Engineer: The target is the bacterial sulfurtransferase complex subunit TusB: MGTLYLVTRSPFERGSWELALRLAAPGDGLCFIQDGVLAVRGPEPLVAKISELEQSGIRIWYLKEDLSARGLQAAQEKTIDYDKLAELVTEFKRIIT

The starting design is a 68-residue minibinder: SKKEEKEEKLKKALQTAKNYEKIIGKLEKKLEDEIKNGKDPEKIKRIKRAIRTFSDMKERHEKESFGN

Predicted structure:
Amino acid sequence: MGTLYLVTRSPFERGSWELALRLAAPGDGLCFIQDGVLAVRGPEPLVAKISELEQSGIRIWYLKEDLSARGLQAAQEKTIDYDKLAELVTEFKRIIT
Amino acid sequence: SKKEEKEEKLKKALQTAKNYEKIIGKLEKKLEDEIKNGKDPEKIKRIKRAIRTFSDMKERHEKESFGN
Repeated sequence: MGTLYLVTRSPFERGSWELALRLAAPGDGLCFIQDGVLAVRGPEPLVAKISELEQSGIRIWYLKEDLSARGLQAAQEKTIDYDKLAELVTEFKRIIT
Repeated sequence: SKKEEKEEKLKKALQTAKNYEKIIGKLEKKLEDEIKNGKDPEKIKRIKRAIRTFSDMKERHEKESFGN
């Protein structure tokens, strides 16, 4: 597997996620944790971009515990717990934060 | 209020640090199990790298939040 991008910061503040969205390629993954899970709410151009990346072959995940702490939900197939997060971070060739 | 905002920010920062400790703990257990049982050198290397990644993230968070 390629690169896993860990997105920790809110899209409403500023974004290392903007660089990740630009650099991610098919076979890579984006995993939203901490305030990064706010990406489920937008802004709308971000939501559209994430959907576009997913359709191109980039995998998208949200940490359940961080979603729940913020009263948010994501699609069940994209929602992961800490056990799955531990698996993901060992499966990818490179991790970028 | 200013006091309430500061307390909420501190609570959030402490929870973030605990979350990093939680994932680091799971990875450390995964490492121990792989060393004992799986013994795959490449997997061991990737688990060690993941532990370092989250440790660096935790350290950065603590510096930004608590001034260490």

Where does it sit?

Analyst: Every structure and effect described here comes from computer prediction, not measurement. The binder's first helix runs past target Gln34, Asp35 and Asp66, then along the helix carrying Tyr82 to Thr90. Its second helix covers target Val89 and Thr90 and reaches strand residue Leu6 and the C-terminal stretch ending at Thr97.

Engineer: True or false: relative to the starting design, the binder replacement K3E is predicted to favor binding.

Analyst: False; predicted binding is essentially unaffected. Neither lysine nor glutamate makes steady contact with the target here, which probably explains why reversing the charge matters so little. The starting design remains the running best.

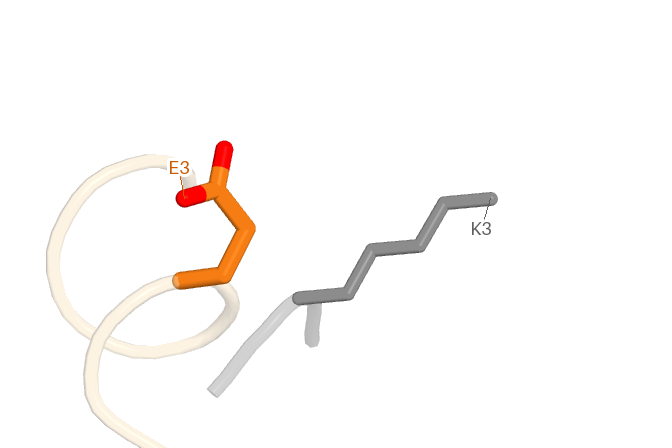
K3E is shown with no target residue close enough to draw; in close-ups, the old side chain is gray, the new one orange and target residues blue. These views use one predicted model apiece and draw its polar contacts as dashes; a bond that most other predictions lack is treated as absent in the text.

Engineer: Does the L27I mutant outperform the running best in predicted binding?

Analyst: No, they perform alike, so Leu27 stays. Both side chains rest against target Ala86 and Val89, a nonpolar patch that apparently accepts either shape. Nearby, binder Arg46 loses its hold on target Thr90 and Glu91 while binder Lys30 gains Ala86 and Glu87, with no net benefit.

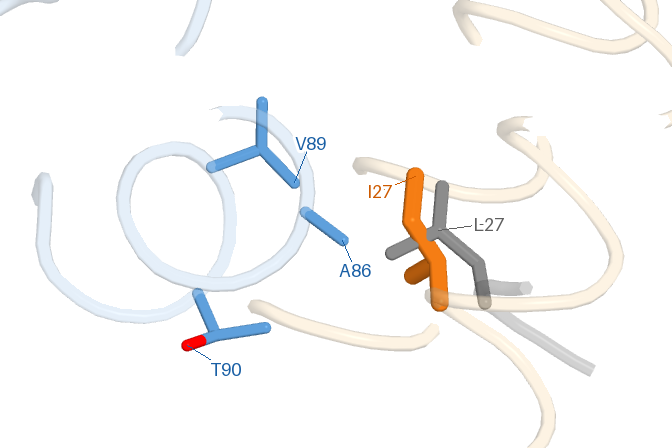
L27I is shown with target Ala86, Val89 and Thr90.

Engineer: Where does the mutant with K30N and A50M land?

Analyst: Far below the running best in the predictions. Binder Lys30 lies against target Thr90, whereas the shorter asparagine only grazes it and Ala86. Methionine keeps alanine's contact with target Val89 and adds Ile95. Lost reach at 30 or crowding at 50 could be responsible, but the pair doesn't separate them.

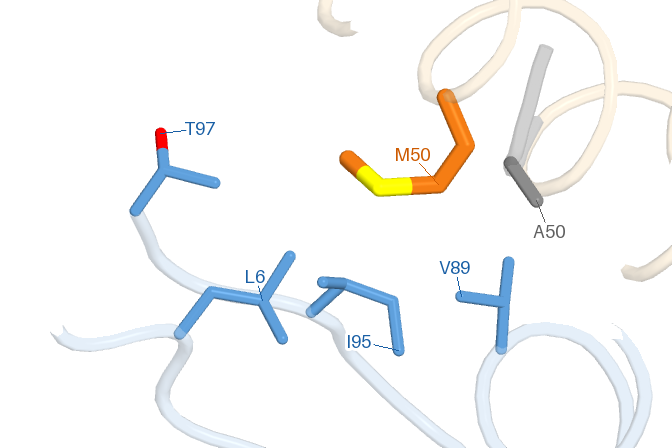
A50M is shown with target Leu6, Val89, Ile95 and Thr97.

Engineer: For N19Q, which way does predicted binding move?

Analyst: Upward: it improves. Binder Asn19 hydrogen-bonds to target Asp66 and Tyr82. Glutamine keeps those bonds, adds one to target Gln34 and leans on the Tyr82 ring, so its extra methylene seems to help it span this polar patch. Binder Tyr20 also replaces Thr16 as a hydrogen-bond partner of Gln34. This mutant becomes the running best.

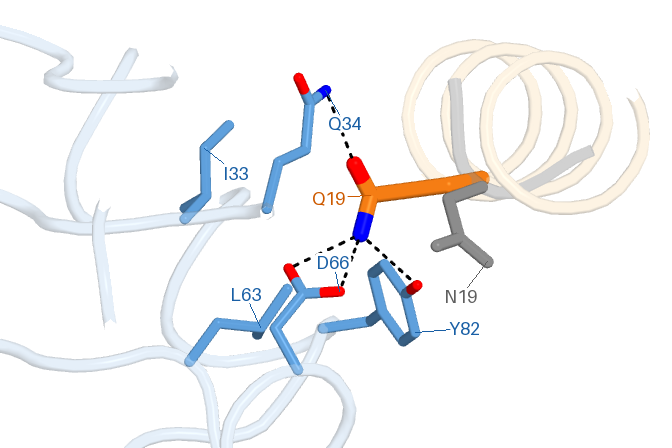
N19Q is shown with target Gln34, Asp66 and Tyr82.

Engineer: Would the mutant with T16I and Q19G be preferred over the running best?

Analyst: Yes, it is predicted to bind better. Binder Thr16 by now only brushes target Gln34, and the larger isoleucine settles against it. Glycine gives up all of Gln19's hydrogen bonds and scarcely reaches target Tyr82. However, binder Gln15 now hydrogen-bonds to target Asp66 and contacts Ala69, while binder Lys12 rests on target Asp35 and escapes the like charge of Arg70. Removing a side chain may let the helix seat better, though neither replacement can be credited alone. Both carry forward in the new running best.

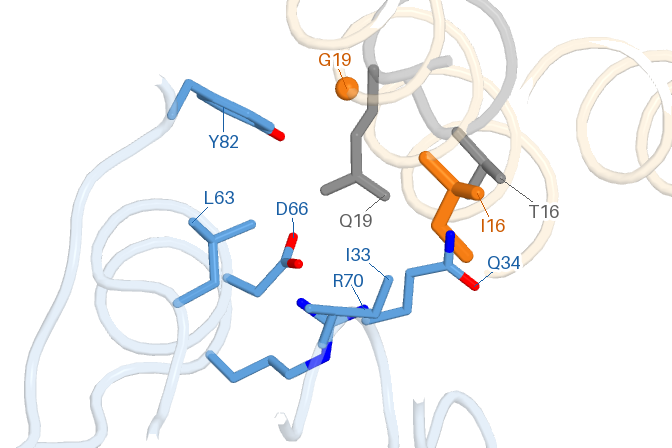
Q19G and T16I are shown with target Gln34, Asp66, Arg70 and Tyr82.

Engineer: True or false: K30D is predicted to favor binding.

Analyst: False; it is expected to disfavor binding strongly. Binder Lys30 contacts target Thr90, but with aspartate the binder has no reliable modelled placement. A short, negative side chain near target Glu87 plausibly brings repulsion as well as lost reach. Shortening could also have hurt the earlier asparagine mutant.

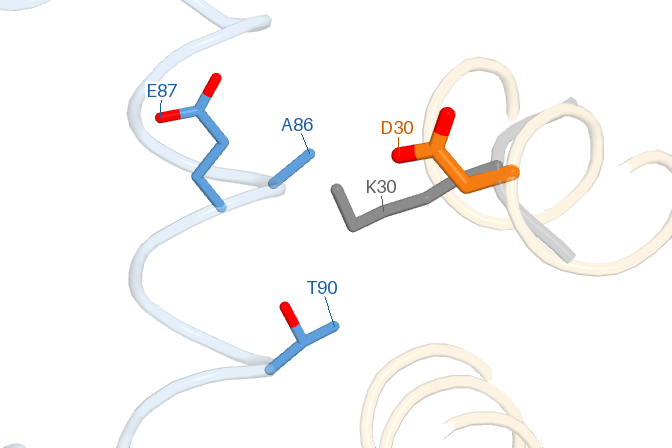
K30D, laid onto the earlier design's pose, is shown with target Ala86, Glu87 and Thr90.

Engineer: Does the mutant with I47M and R49I outperform the running best?

Analyst: No, it is predicted to underperform. Methionine touches target Thr90 just as binder Ile47 does. Binder Arg49 hydrogen-bonds to the target backbone at Val89, Phe92 and Lys93 and lies on Ile95, whereas isoleucine makes no lasting contact. Binder Lys30 also leaves Thr90 for Ala86. The pair alone cannot show which change matters.

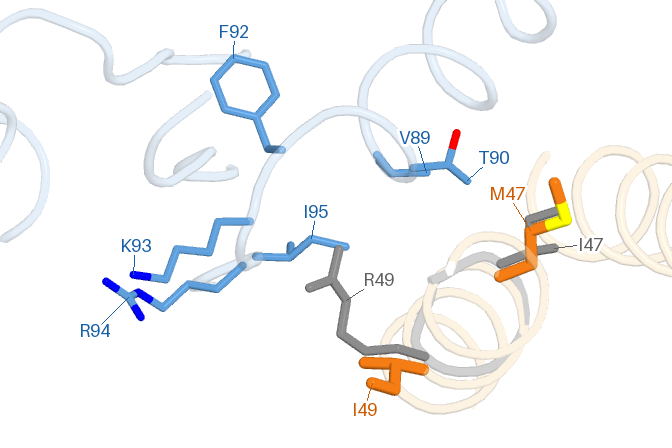
R49I and I47M are shown with target Val89, Thr90, Phe92, Lys93 and Ile95.

Engineer: Where does R49T land relative to the running best?

Analyst: On par in the predictions, so Arg49 stays. Threonine also loses the backbone hydrogen bonds and the contact with target Ile95. Those interactions therefore look dispensable, and their loss alone is unlikely to explain the previous mutant's decline.

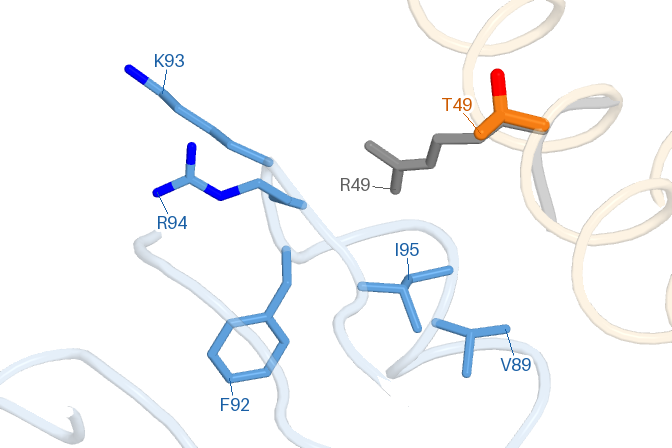
R49T is shown with target Val89, Phe92, Lys93 and Ile95.

Engineer: For K22R, what is the direction of any predicted change?

Analyst: There is no directional change. Arginine keeps binder Lys22's contact with target Tyr82 and adds a salt bridge to Glu65. Surface salt bridges compete with water, which may be why this one brings no gain. Lys22 stays.

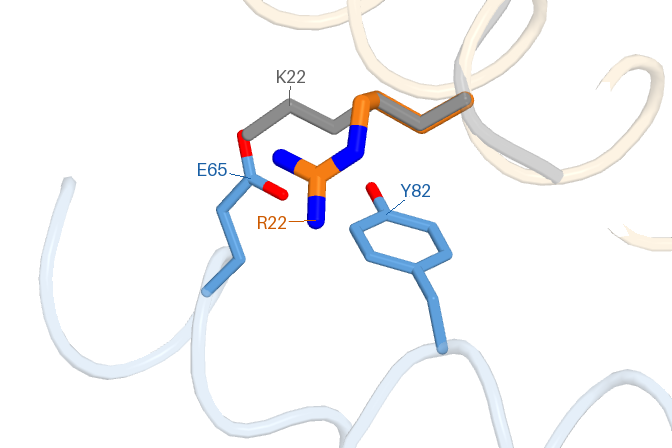
K22R is shown with target Glu65 and Tyr82.

Engineer: Would the mutant with K12Y and I16L be preferred?

Analyst: No, the running best is predicted to bind better. Tyrosine trades binder Lys12's salt bridge with target Asp35 for hydrogen bonds to Asp35 and Arg70. Leucine still contacts target Gln34 and adds a hydrogen bond through the backbone. Meanwhile, binder Gln15 loses target Asp66, Ala69 and Arg70. The new bonds seem a poor exchange, though either replacement could be the cause.

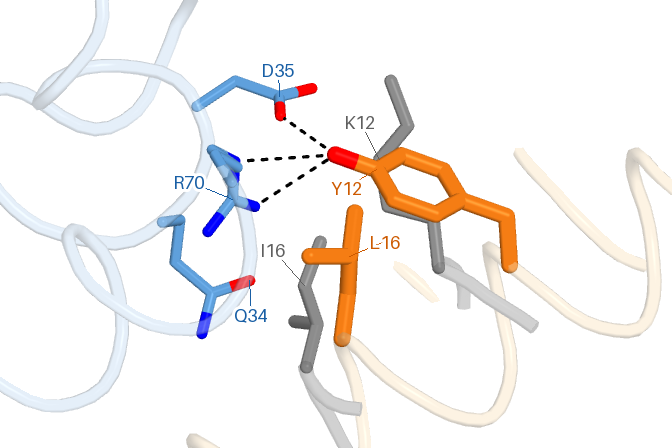
K12Y and I16L are shown with target Gln34, Asp35 and Arg70.

Engineer: True or false: G19L is predicted to favor binding.

Analyst: False; predicted binding falls sharply. Leucine contacts target Ile33, Gln34 and Tyr82, where glycine hardly touches anything. But binder Gln15 loses target Asp66 and Ala69, and binder Lys12 no longer rests against target Asp35. Unlike asparagine and glutamine, leucine occupies this space without offering Asp66 a hydrogen bond, and it seems to displace the neighbor that does.

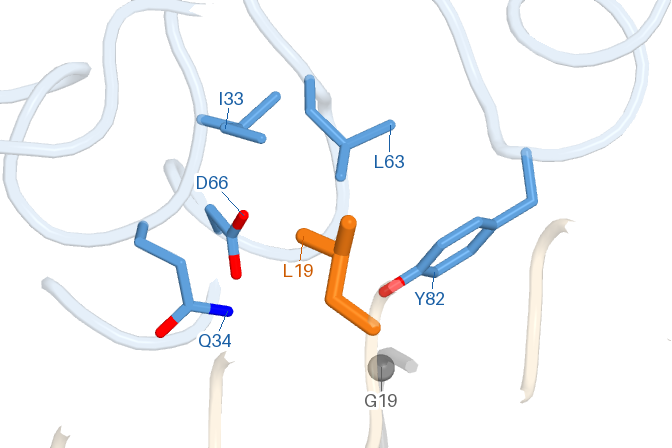
G19L is shown with target Ile33, Gln34, Asp66 and Tyr82.

Engineer: Does K26I outperform the running best?

Analyst: No, their predicted binding is alike, so Lys26 stays. Isoleucine keeps the contact with target Tyr82 but loses Asp83, salt bridge included. As at binder position 22, the charge pair appears to add little.

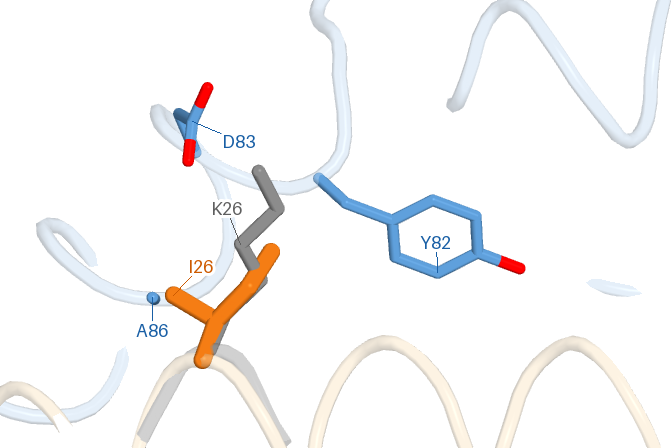
K26I is shown with target Tyr82, Asp83 and Ala86.

Engineer: Where does A50K land?

Analyst: Below the running best in predicted binding. Binder Ala50 sits against target Val89. Lysine instead hydrogen-bonds to the backbone of target Val89 and Phe92 and touches Ile95, and the binder shifts. Farther along the interface, binder Lys12 loses target Asp35 and binder Gln15 loses its bond to target Asp66. A long side chain probably fits here only by moving the binder, which might also apply to the earlier methionine.

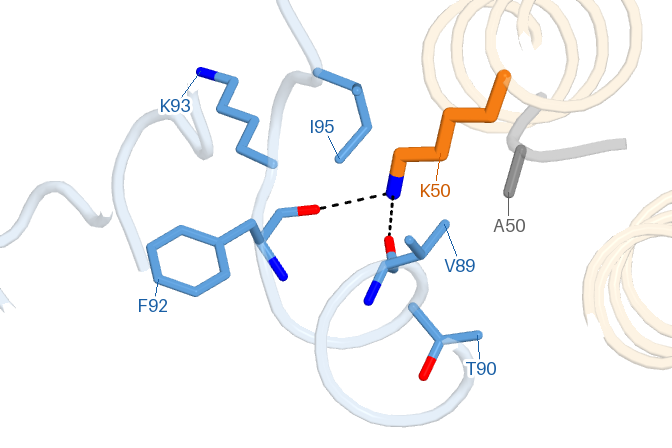
A50K is shown with target Val89, Phe92 and Ile95.

Engineer: For I16M with L27F, which way does predicted binding move?

Analyst: Steeply downward. Methionine keeps the contact with target Gln34 and adds a backbone hydrogen bond. Phenylalanine adds target Leu85 to the Ala86 and Val89 that leucine covers. Yet binder Gln15 again loses target Asp66 and Ala69. The ring may be too bulky, or position 16 may prefer isoleucine's branching; this mutant cannot distinguish the two.

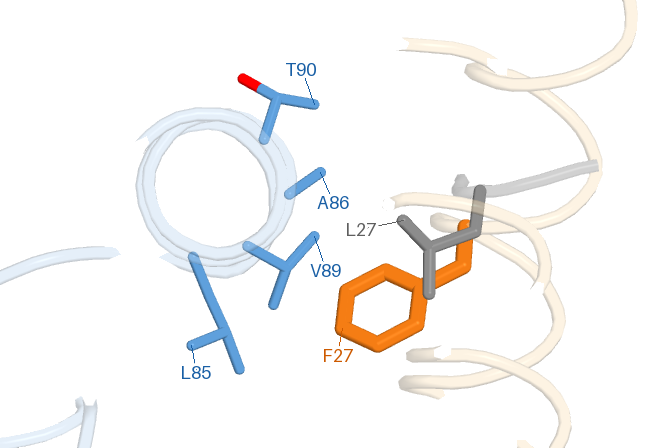
L27F is shown with target Leu85, Ala86, Val89 and Thr90.

Engineer: Would the mutant with R46Y and F54Q be preferred?

Analyst: No, the running best is predicted to bind far better. Binder Arg46 contacts target Thr90 and Lys93 and bonds to the Glu91 backbone, whereas tyrosine rests on Arg94. Binder Phe54 covers target Leu6 and Val89, but glutamine only skims Leu6. Uncovering that hydrophobic patch is a plausible cost, especially as Arg46 loses contacts harmlessly in L27I, though neither replacement is tested alone.

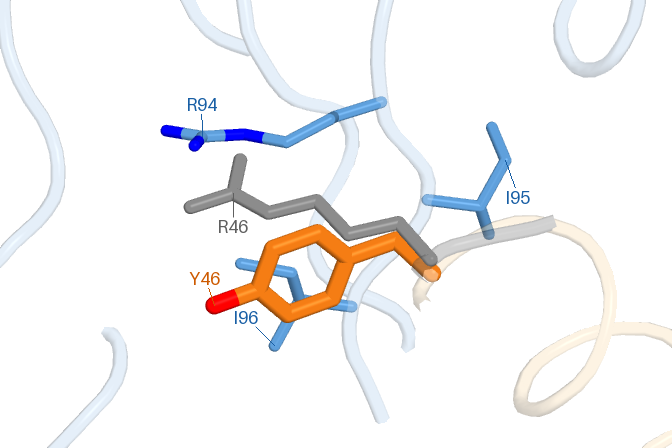
R46Y, with the old binder laid onto the new pose, is shown with target Arg94, Ile95 and Ile96.

Engineer: True or false: K22A is predicted to favor binding.

Analyst: False; predicted binding is about the same, and Lys22 stays. Even alanine touches target Tyr82. With lysine, arginine and alanine performing alike, this binder position seems to need neither length nor charge.

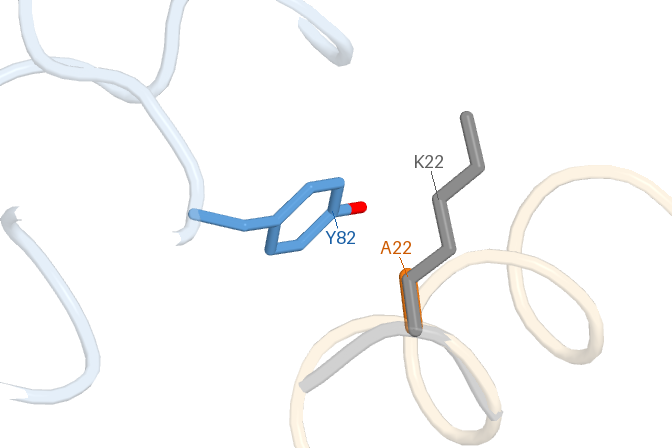
K22A is shown with target Tyr82.

Engineer: Does the mutant with G19P and I47F outperform the running best?

Analyst: No, it underperforms by a wide predicted margin. Proline only grazes target Gln34 and Tyr82, and phenylalanine contacts Thr90 as isoleucine does. Binder Lys12 loses its salt bridge to target Asp35, and binder Gln15 loses target Asp66 and Ala69. Proline lacks the backbone hydrogen a helix needs and may distort this one, but the bulkier ring at 47 could contribute.

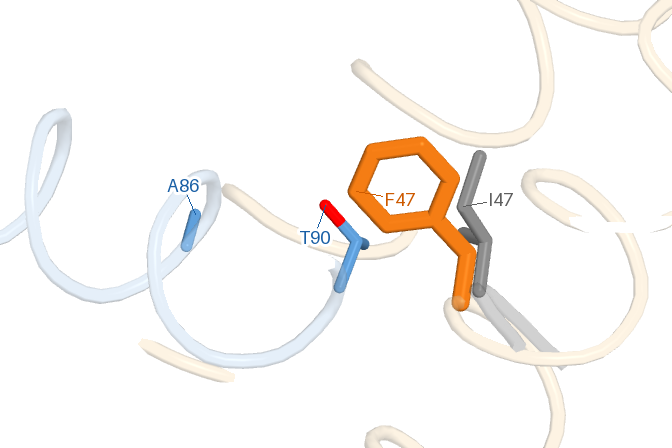
I47F is shown with target Ala86 and Thr90.

Engineer: Which design is best overall?

Analyst: The one carrying T16I and N19G, the latter reached by way of glutamine. It is predicted to bind far better than the start, with a confidently modelled interface: SKKEEKEEKLKKALQIAKGYEKIIGKLEKKLEDEIKNGKDPEKIKRIKRAIRTFSDMKERHEKESFGN

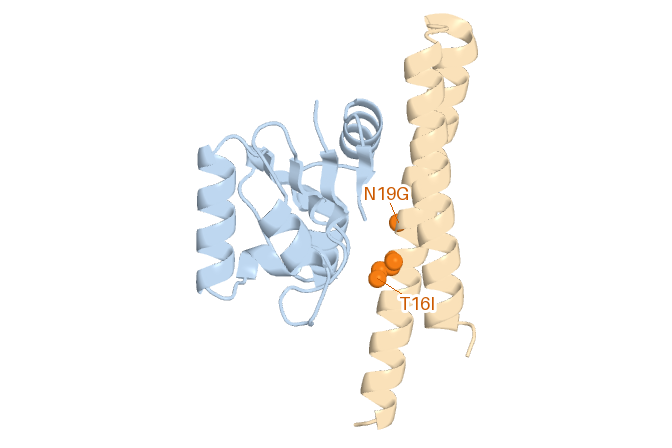
The final complex is shown with the target in pale blue, the binder in pale orange and side chains that differ from the start as orange spheres.

Engineer: What does this target want from a binder?

Analyst: At the polar end, the predictions favor binder Ile16 paired with Gly19, with Ile16 and Tyr20 against target Gln34. They also favor binder Lys12 paired with target Asp35, and binder Gln15 reaching target Asp66, Ala69 and Arg70. Gln15 is never replaced, but it loses contacts in many of the poorer mutants.

Over the target's nonpolar surface, the favored design has Ile23 on Tyr82, Leu85 and Ala86, leucine or equally isoleucine at 27, a small Ala50 on Val89, and Phe54 over Leu6 and Val89. Binder Lys30, Arg46 and Ile47 surround target Thr90. The evidence for Arg46, Ile47 and Phe54 comes only from paired replacements, and Ile23 is untested. Binder positions 3, 22, 26 and 49 each tolerate at least one quite different side chain.

The predictions argue against leucine at 19, aspartate at 30 and lysine at 50, and less directly against proline at 19 and aromatic rings at 27 or 47. Overall, they favor side chains that keep both helices seated over those that add local contacts at their neighbors' expense.